The target is diphthamide biosynthesis protein 3.

Target sequence: MSYDEVEIEDMQWNEDLKAFTYSCPCGDLFQITLEELKAGEDIAHCPSCTLYISVIYDPADFQDTEPKPPDIVPPMEPPTAVA

Starting antibody Fv, with heavy (HC) and light (LC) chains each numbered sequentially: VH: DVQLQESGPSLVKPSQTLSLTCSVTGDDIANTALSWIRKFPGNRLEYMGYVVSDDLPYYNPSLKSRISITRDTSKNQYYLDLNSVTTEDTATYYCANIAYDYWGQGTLVTVSA VL: DIVLTQSPATLSVTPGNSVSLSCRASQSVGRYLHWYQQKSHESPRLLIKAASTRLSGIPSRFSGSGSGTDFTLSINSVETEDFGMYFCQQIYTTISTFGGGTKLEIK

Structure prediction before any mutation:
């Protein structure tokens, strides 16, 4: 059972990790990478503890319709959060 | 500095309840979560469980009918109760935060007639 | 339950040499694996979190690698204070599990 359900627009983008992050009660950050989002993942795990959150987003926001370089996020394309 | 310290009896008789306390200094436990882990003779570690809040305990299924983890925020303490112990419960018991970067010193509990 | 199998069970090494310790998971745990050192009469000490992230204060001779099911802890140029037990722990499932440990001892 997830610790929480979090909409992606409430998460913070981290350019170094190429991931959306959210505060974990253990003191670290839940993380879900752009690559994971493009693969249809909806779970953000904590690297320090066993807690995880469900991430609510529109999968279409992360779908590529044309060939592109893999999953490196350009500076102007943080993934759009889904309501 | 956050410090954790286990306390309780070192000898418990079979069929009794093992009760341990983890005392926390240097942080308010309302803002943390702790786990209990035990180490058997022969160096086998077993994760027993943790509680994020009073309403959300997570227990190892092998212990679920016997284990209770609770806390008292006014005393800044976590508690482990393990019912109906046998000699197989002889182990060193540790408390640790759920990020595992702070551990207590461990307390050896022997279950013996 | 996810079973973690550590090998070898015992590793004898002369100080100054390098070693690698293995942890294998019965199913994928992603990168969600921790490494610990435990010396006699001490509590476990977290060395590496999430397969490869060394904690502050851990000497740079310790490193971790791997993902999925196959993980390695490497100790470059073992020092005498490094002898003791080493454990892996998966933190992928809600109730985590530990490996059986590797004893690092002086040759």
């Amino acid at each position: 059972m997830s610790y929480d359900e979090v909409e992606i627009e409430d998460m913070q983008w981290n350019e170094d990790l190429k991931a959306f992050t959210y505060s974990c009660p253990c003191g670290d950050l839940f993380q879900i990478t752009l690559e994971e989002l493009k693969a249809g993942e909806d779970i953000a795990h904590c690297p320090s503890c066993t807690l995880y959150i469900s991430v609510i987003y529109d999968p279409a926001d992360f779908q590529d319709t044309e060939p592109k370089p893999p999953d490196i996020v350009p500076p102007m394309e943080p993934p759009t959060a889904v309501a | 500095d956050v410090q954790l310290q286990e306390s309780g009896p070192s000898l418990v008789k079979p069929s009794q309840t093992l009760s341990l306390t983890c005392s926390v200094t240097g942080d308010d436990i309302a803002n943390t979560a702790l786990s209990w882990i035990r180490k058997f003779p022969g160096n086998r570690l077993e994760y027993m469980g943790y509680v994020v809040s009073d309403d959300l305990p997570y227990y190892n299924p092998s212990l679920k009918s016997r284990i209770s983890i609770t806390r008292d925020t006014s005393k800044n303490q976590y508690y482990l109760d393990l019912n109906s112990v046998t000699t197989e419960d002889t182990a060193t018991y540790y408390c640790a935060n759920i990020a595992y970067d702070y551990w207590g010193q461990g307390t050896l509990v022997t279950v013996s007639a | 339950d996810i079973v973690l199998t550590q090998s070898p069970a015992t590793l004898s090494v002369t100080p100054g040499n390098s070693v690698s310790l293995s942890c294998r998971a019965s199913q994928s745990v992603g990168r969600y694996l921790h490494w610990y050192q435990q010396k006699s009469h001490e509590s476990p000490r977290l060395l590496i979190k999430a397969a490869s992230t060394r904690l502050s204060g851990i000497p740079s001779r310790f490193s971790g690698s791997g993902s999925g099911t196959d993980f390695t802890l490497s100790i470059n140029s073992v020092e005498t204070e490094d002898f003791g037990m080493y454990f892996c722990q998966q933190i992928y499932t809600t109730i985590s599990t530990f490996g059986g440990g590797t004893k690092l001892e002086i040759k």

All structures and binding outcomes here are predictions from modeling, and none is a measurement.

## Design 1

Q: What does HC I98F + HC A99N + LC I91V do?

A: Predicted affinity falls, so the start remains the running best. Originally, HC I98 meets target C26, C49 and L51, HC A99 meets C26, and LC I91 lies along target P47 through T50. The variant cannot be placed reliably, and no single mutation can be blamed.

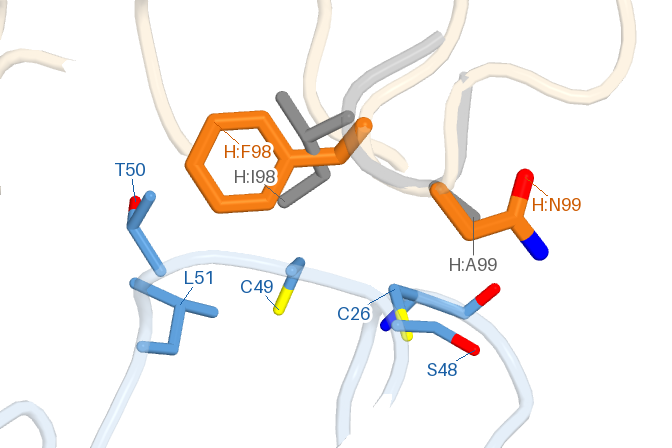
HC I98F + HC A99N overlaid on the earlier pose near target C26, C49 and L51, with old side chains gray, new ones orange and target residues blue. Throughout, dashed lines are the polar contacts of just the one model drawn; the text goes by what most predictions agree on, which may be fewer bonds.

## Design 2

Q: How does HC Y50N + LC Y32V + LC T94N fare?

A: It lowers predicted affinity. HC Y50 normally hydrogen-bonds to target T50 and touches L51, LC Y32 covers target H45, C46 and P47, and the LC T94 backbone also bonds to T50. Losing two aromatic rings may be costly, but the new pose is too uncertain to tell.

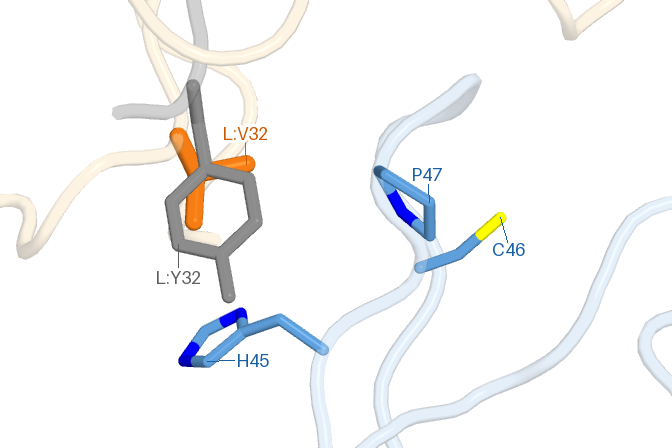
LC Y32V beside target H45, C46 and P47.

## Design 3

Q: What happens with LC Y92F, in CDR-L3?

A: Predicted affinity holds about steady, and the mutation is not kept. Either ring rests against target H45, suggesting that the tyrosine hydroxyl adds little.

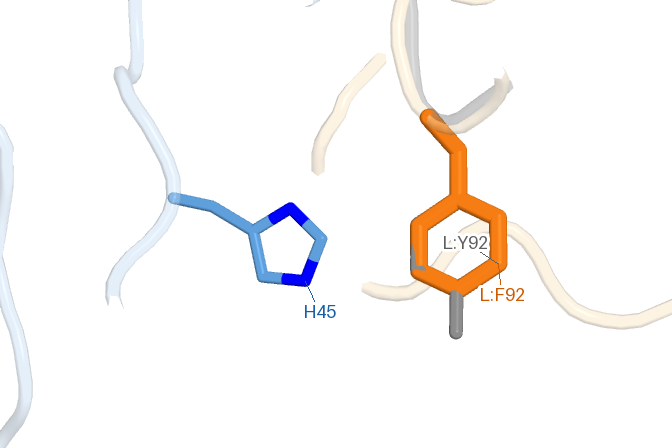
LC Y92F beside target H45.

## Design 4

Q: What about LC Y32S, in CDR-L1?

A: Predicted affinity drops. The tyrosine spans target H45, C46 and P47, a surface that small, polar serine probably cannot cover. No dependable pose emerges to confirm this.

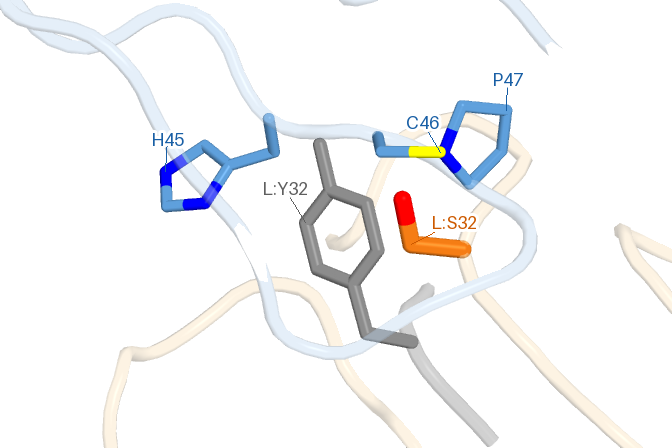
LC Y32S beside target H45, C46 and P47.

## Design 5

Q: What comes of HC Y100P + LC R31Y + LC I91L?

A: The result is a fall in predicted affinity. Beforehand, HC Y100 grazes target S48 through T50, LC R31 hydrogen-bonds to target Q31, and LC I91 contacts target P47 through T50. The variant's placement is uncertain, leaving the cause unresolved.

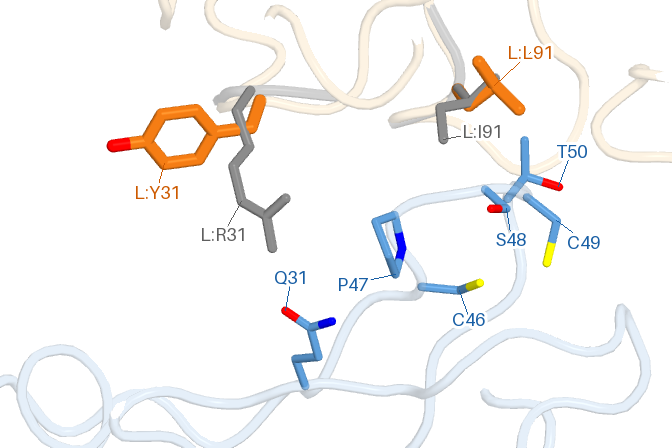
LC I91L + LC R31Y overlaid on the earlier pose near target Q31 and C46 through T50.

## Design 6

Q: How does LC T94L, in CDR-L3, compare?

A: Predicted affinity rises, making this the running best. The backbone hydrogen bond to target T50 survives, and leucine adds contacts with target M1 and Y52. Its longer, nonpolar side chain appears to suit the methionine and aromatic ring that threonine leaves uncovered.

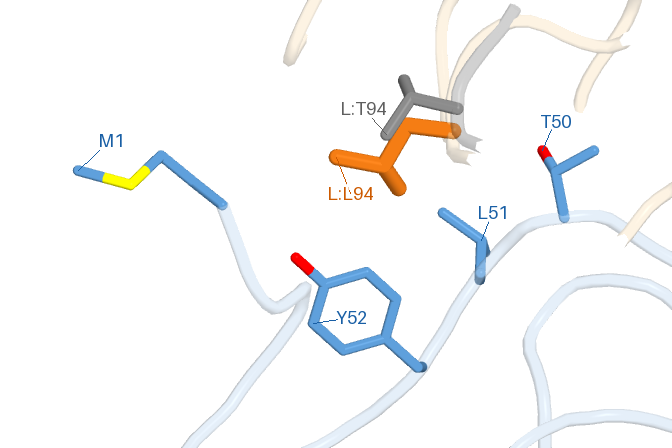
LC T94L among target M1, T50, L51 and Y52.

## Design 7

Q: What does HC A99S do in CDR-H3?

A: Predicted affinity hardly moves, so alanine stays. Both small side chains touch target C26, and the added hydroxyl finds no hydrogen bond to the target. Elsewhere, LC L94 picks up target L51 without clear benefit.

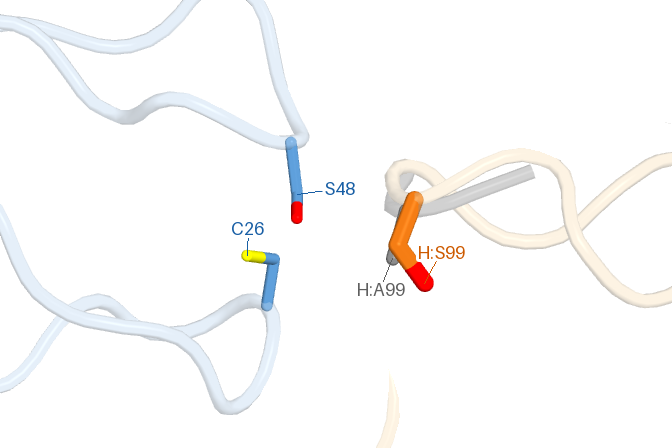
HC A99S near target C26 and S48.

## Design 8

Q: What follows from LC L94I?

A: Predicted affinity falls, and leucine is retained. Isoleucine preserves the backbone bond to target T50 and the contact with Y52, but loses M1. It branches closer to the backbone, as threonine does, so leucine's shape seems to provide the reach.

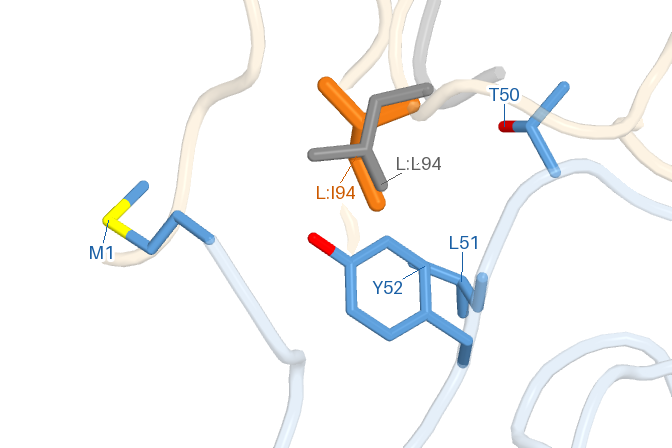
LC L94I among target M1, T50, L51 and Y52.

## Design 9

Q: How does HC Y50R + LC Y32F + LC Y92I fare?

A: Predicted affinity falls sharply, and the model cannot settle on a pose. The replaced tyrosines engage target T50 and L51 (HC Y50), H45 through P47 (LC Y32) and H45 (LC Y92). With all three altered, we cannot tell whether LC Y32 needs its hydroxyl.

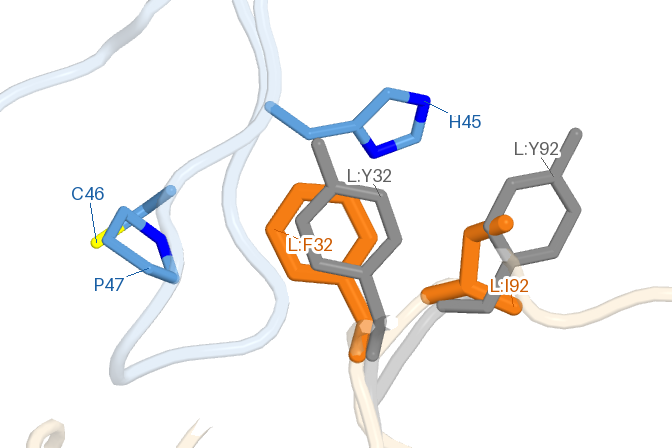
LC Y32F + LC Y92I overlaid on the earlier pose near target H45, C46 and P47.

## Design 10

Q: What about HC Y50G + LC T93P + LC L94G?

A: There is a large fall in predicted affinity. The glycines remove side chains that meet target T50 and L51 (HC Y50) and M1 and Y52 (LC L94), while LC T93 only skims target T50. Proline beside glycine might also reshape CDR-L3, though no trustworthy pose is available to check.

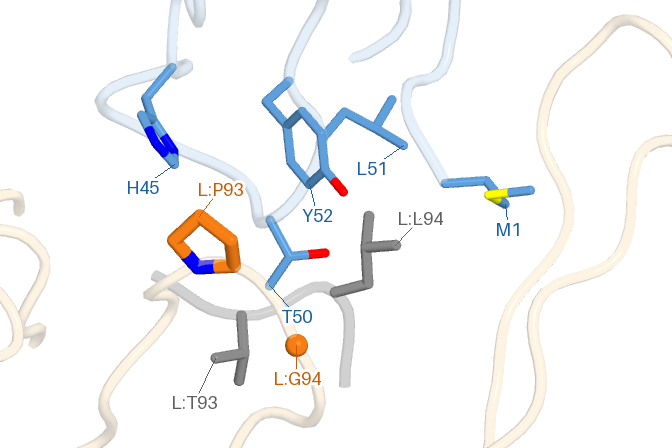
LC L94G + LC T93P overlaid on the earlier pose near target M1, H45 and T50 through Y52.

## Design 11

Q: What does LC I91V do on its own?

A: It reduces predicted affinity. Valine, one carbon smaller, keeps target C49 and T50 but gives up P47 and S48. LC A50 also loses its contact with target P47, so isoleucine's extra length seems to help seat this whole target loop.

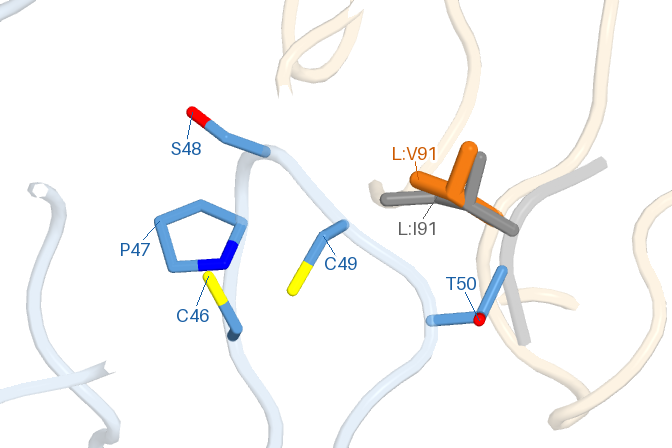
LC I91V beside target C46 through T50.

## Design 12

Q: What happens with HC D55E + HC A99S + LC R31I?

A: Predicted affinity is essentially unchanged, and none is kept. HC position 55 has no steady target contact either way, and HC S99 touches target C26 as alanine does. LC R31 has no consistent partner in the running best, and isoleucine merely brushes target Q31. LC Y92 gains a backbone hydrogen bond to target H45, with no net advantage.

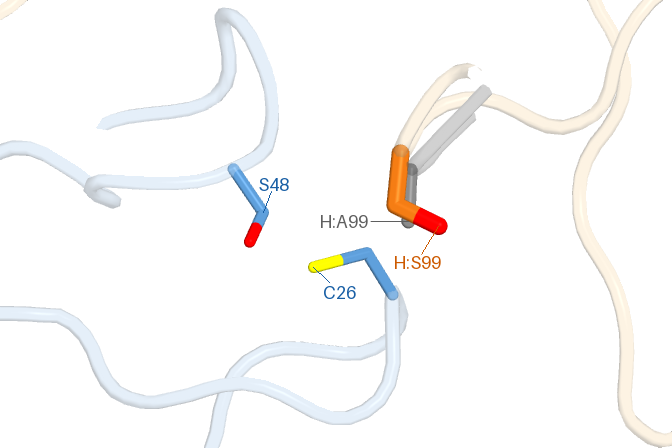
HC A99S near target C26 and S48.

## Design 13

Q: How does HC Y50I + HC I98Y + LC S96L compare?

A: Predicted affinity falls steeply. The HC Y50 side-chain bond to target T50 is unavailable to isoleucine. Larger residues also replace HC I98, against target C26, C49 and L51, and LC S96, at the edge of target T50. Crowding is plausible, but the pose is unreliable and the effects cannot be separated.

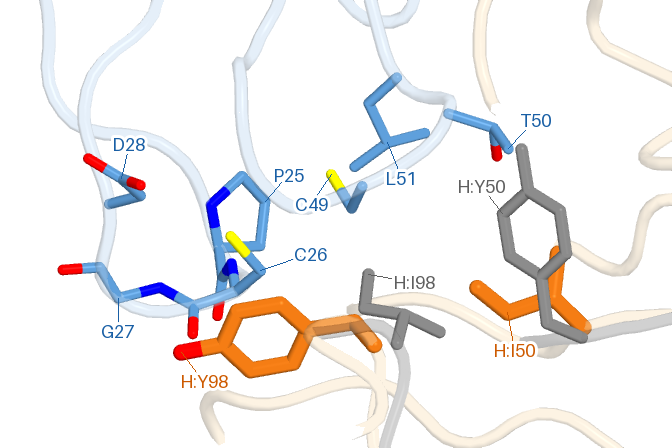
HC I98Y + HC Y50I overlaid on the earlier pose near target P25 through D28 and C49 through L51.

## Design 14

Q: What comes of HC I98T alone?

A: A large drop in predicted affinity follows, with no convincing pose. Isoleucine sits against target C26, C49 and L51, a largely nonpolar patch for which threonine is probably too short and polar. Phenylalanine and tyrosine here also appear in losing combinations, consistent with a preference for a medium-sized aliphatic residue.

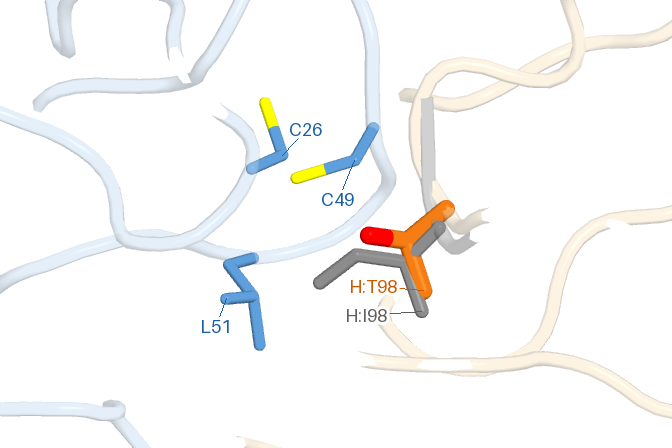
HC I98T beside target C26, C49 and L51.

## Design 15

Q: What does HC D28S + HC V52I + LC S96G do?

A: Predicted affinity rises, and all three enter the running best. In CDR-H2, HC I52 keeps valine's contacts with target Y3 and L51 and adds P25. HC position 28 still has no steady target contact, and LC position 96 still only skims target T50. LC L94 also gains target L51. The added nonpolar contact may explain the rise, but no mutation is tested separately.

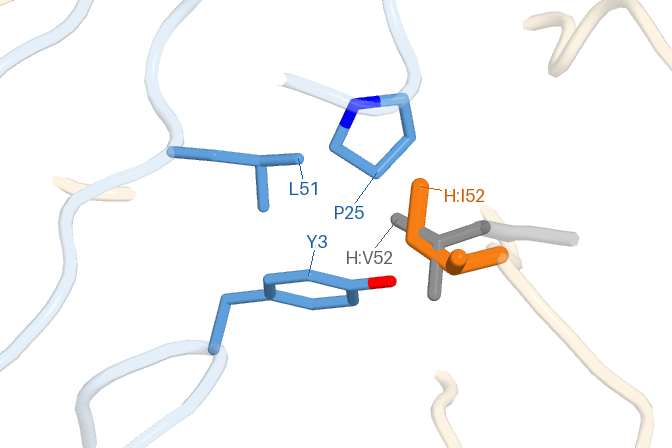
HC V52I among target Y3, P25 and L51.

## Design 16

Q: How does HC Y100F, in CDR-H3, fare?

A: Predicted affinity rises sharply, and this becomes the running best. Tyrosine only grazes target S48, C49 and T50, whereas phenylalanine sits firmly against T50. Removing the hydroxyl may let the ring settle without burying an unpaired polar group, although the contacts alone do not explain so large a gain.

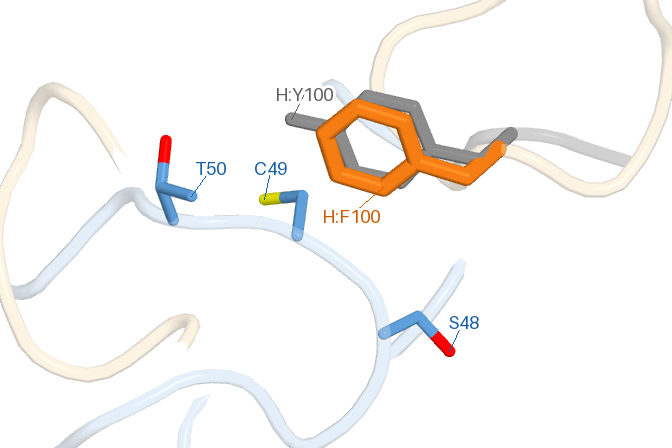
HC Y100F beside target S48, C49 and T50.

## Design 17

Q: What happens with HC L56N, in CDR-H2?

A: Predicted affinity stays about level, so leucine remains. It leans on target Y3, which asparagine scarcely reaches, suggesting that this contact contributes little.

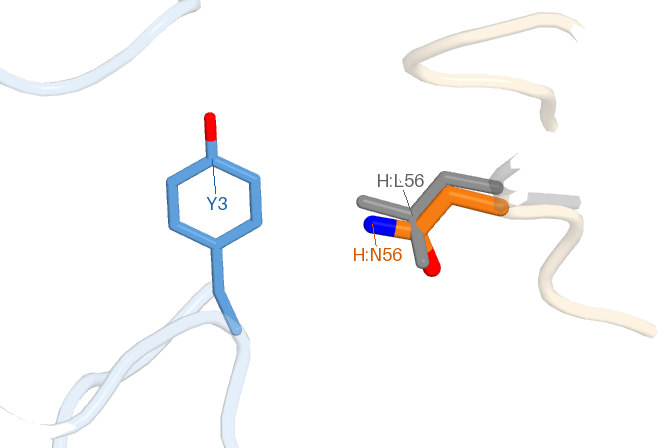
HC L56N beside target Y3.

## Design 18

Q: What does HC A99S do in the current running best?

A: It makes little difference to predicted affinity and is not adopted. Alanine now lightly brushes target C26, S48 and C49, while serine contacts C26 and S48 more fully. Either small residue seems acceptable.

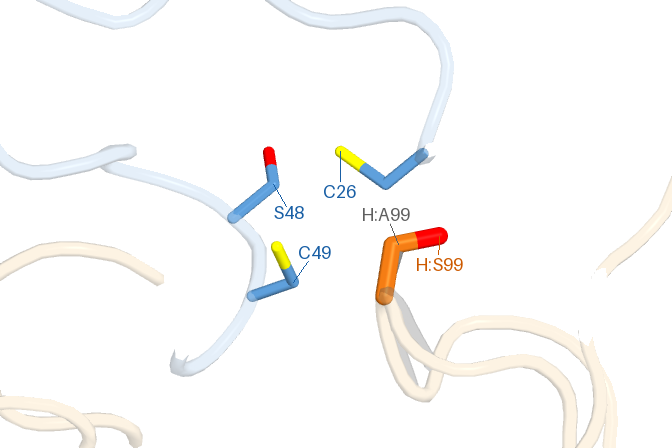
HC A99S near target C26, S48 and C49.

## What the target wants

Design 16 is the best overall, with predicted affinity far above the start and a confidently modeled interface. It carries HC D28S + HC V52I + HC Y100F + LC T94L + LC S96G.

Final sequence: VH: DVQLQESGPSLVKPSQTLSLTCSVTGDSIANTALSWIRKFPGNRLEYMGYVISDDLPYYNPSLKSRISITRDTSKNQYYLDLNSVTTEDTATYYCANIAFDYWGQGTLVTVSA VL: DIVLTQSPATLSVTPGNSVSLSCRASQSVGRYLHWYQQKSHESPRLLIKAASTRLSGIPSRFSGSGSGTDFTLSINSVETEDFGMYFCQQIYTLIGTFGGGTKLEIK

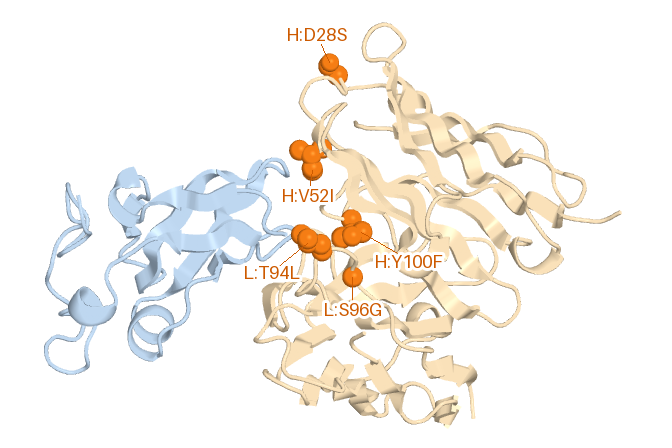
The final complex, with the target pale blue, the binder pale orange and side chains that differ from the start as orange spheres.

The predictions favor close, mostly nonpolar coverage of the target from H45 through Y52, together with C26. Single mutations support isoleucine at HC 98 against target C26 and C49, phenylalanine at HC 100 against target T50, isoleucine at LC 91 along target P47 through T50, tyrosine at LC 32 over target H45 through P47, and leucine at LC 94 reaching target M1 and Y52.

HC I52, against target Y3, P25 and L51, and HC Y50, hydrogen-bonded to target T50, also look favorable, though both are varied only in combinations. LC H34 and LC K49 hydrogen-bond to target S48, and LC K49 forms a salt bridge with target D28, but neither is tested. There is latitude for either tyrosine or phenylalanine at LC 92, alanine or serine at HC 99, and leucine or asparagine at HC 56.

The predictions disfavor small polar replacements at HC 98 and LC 32, shortening LC 91, branching next to the backbone at LC 94, and keeping the hydroxyl at HC 100.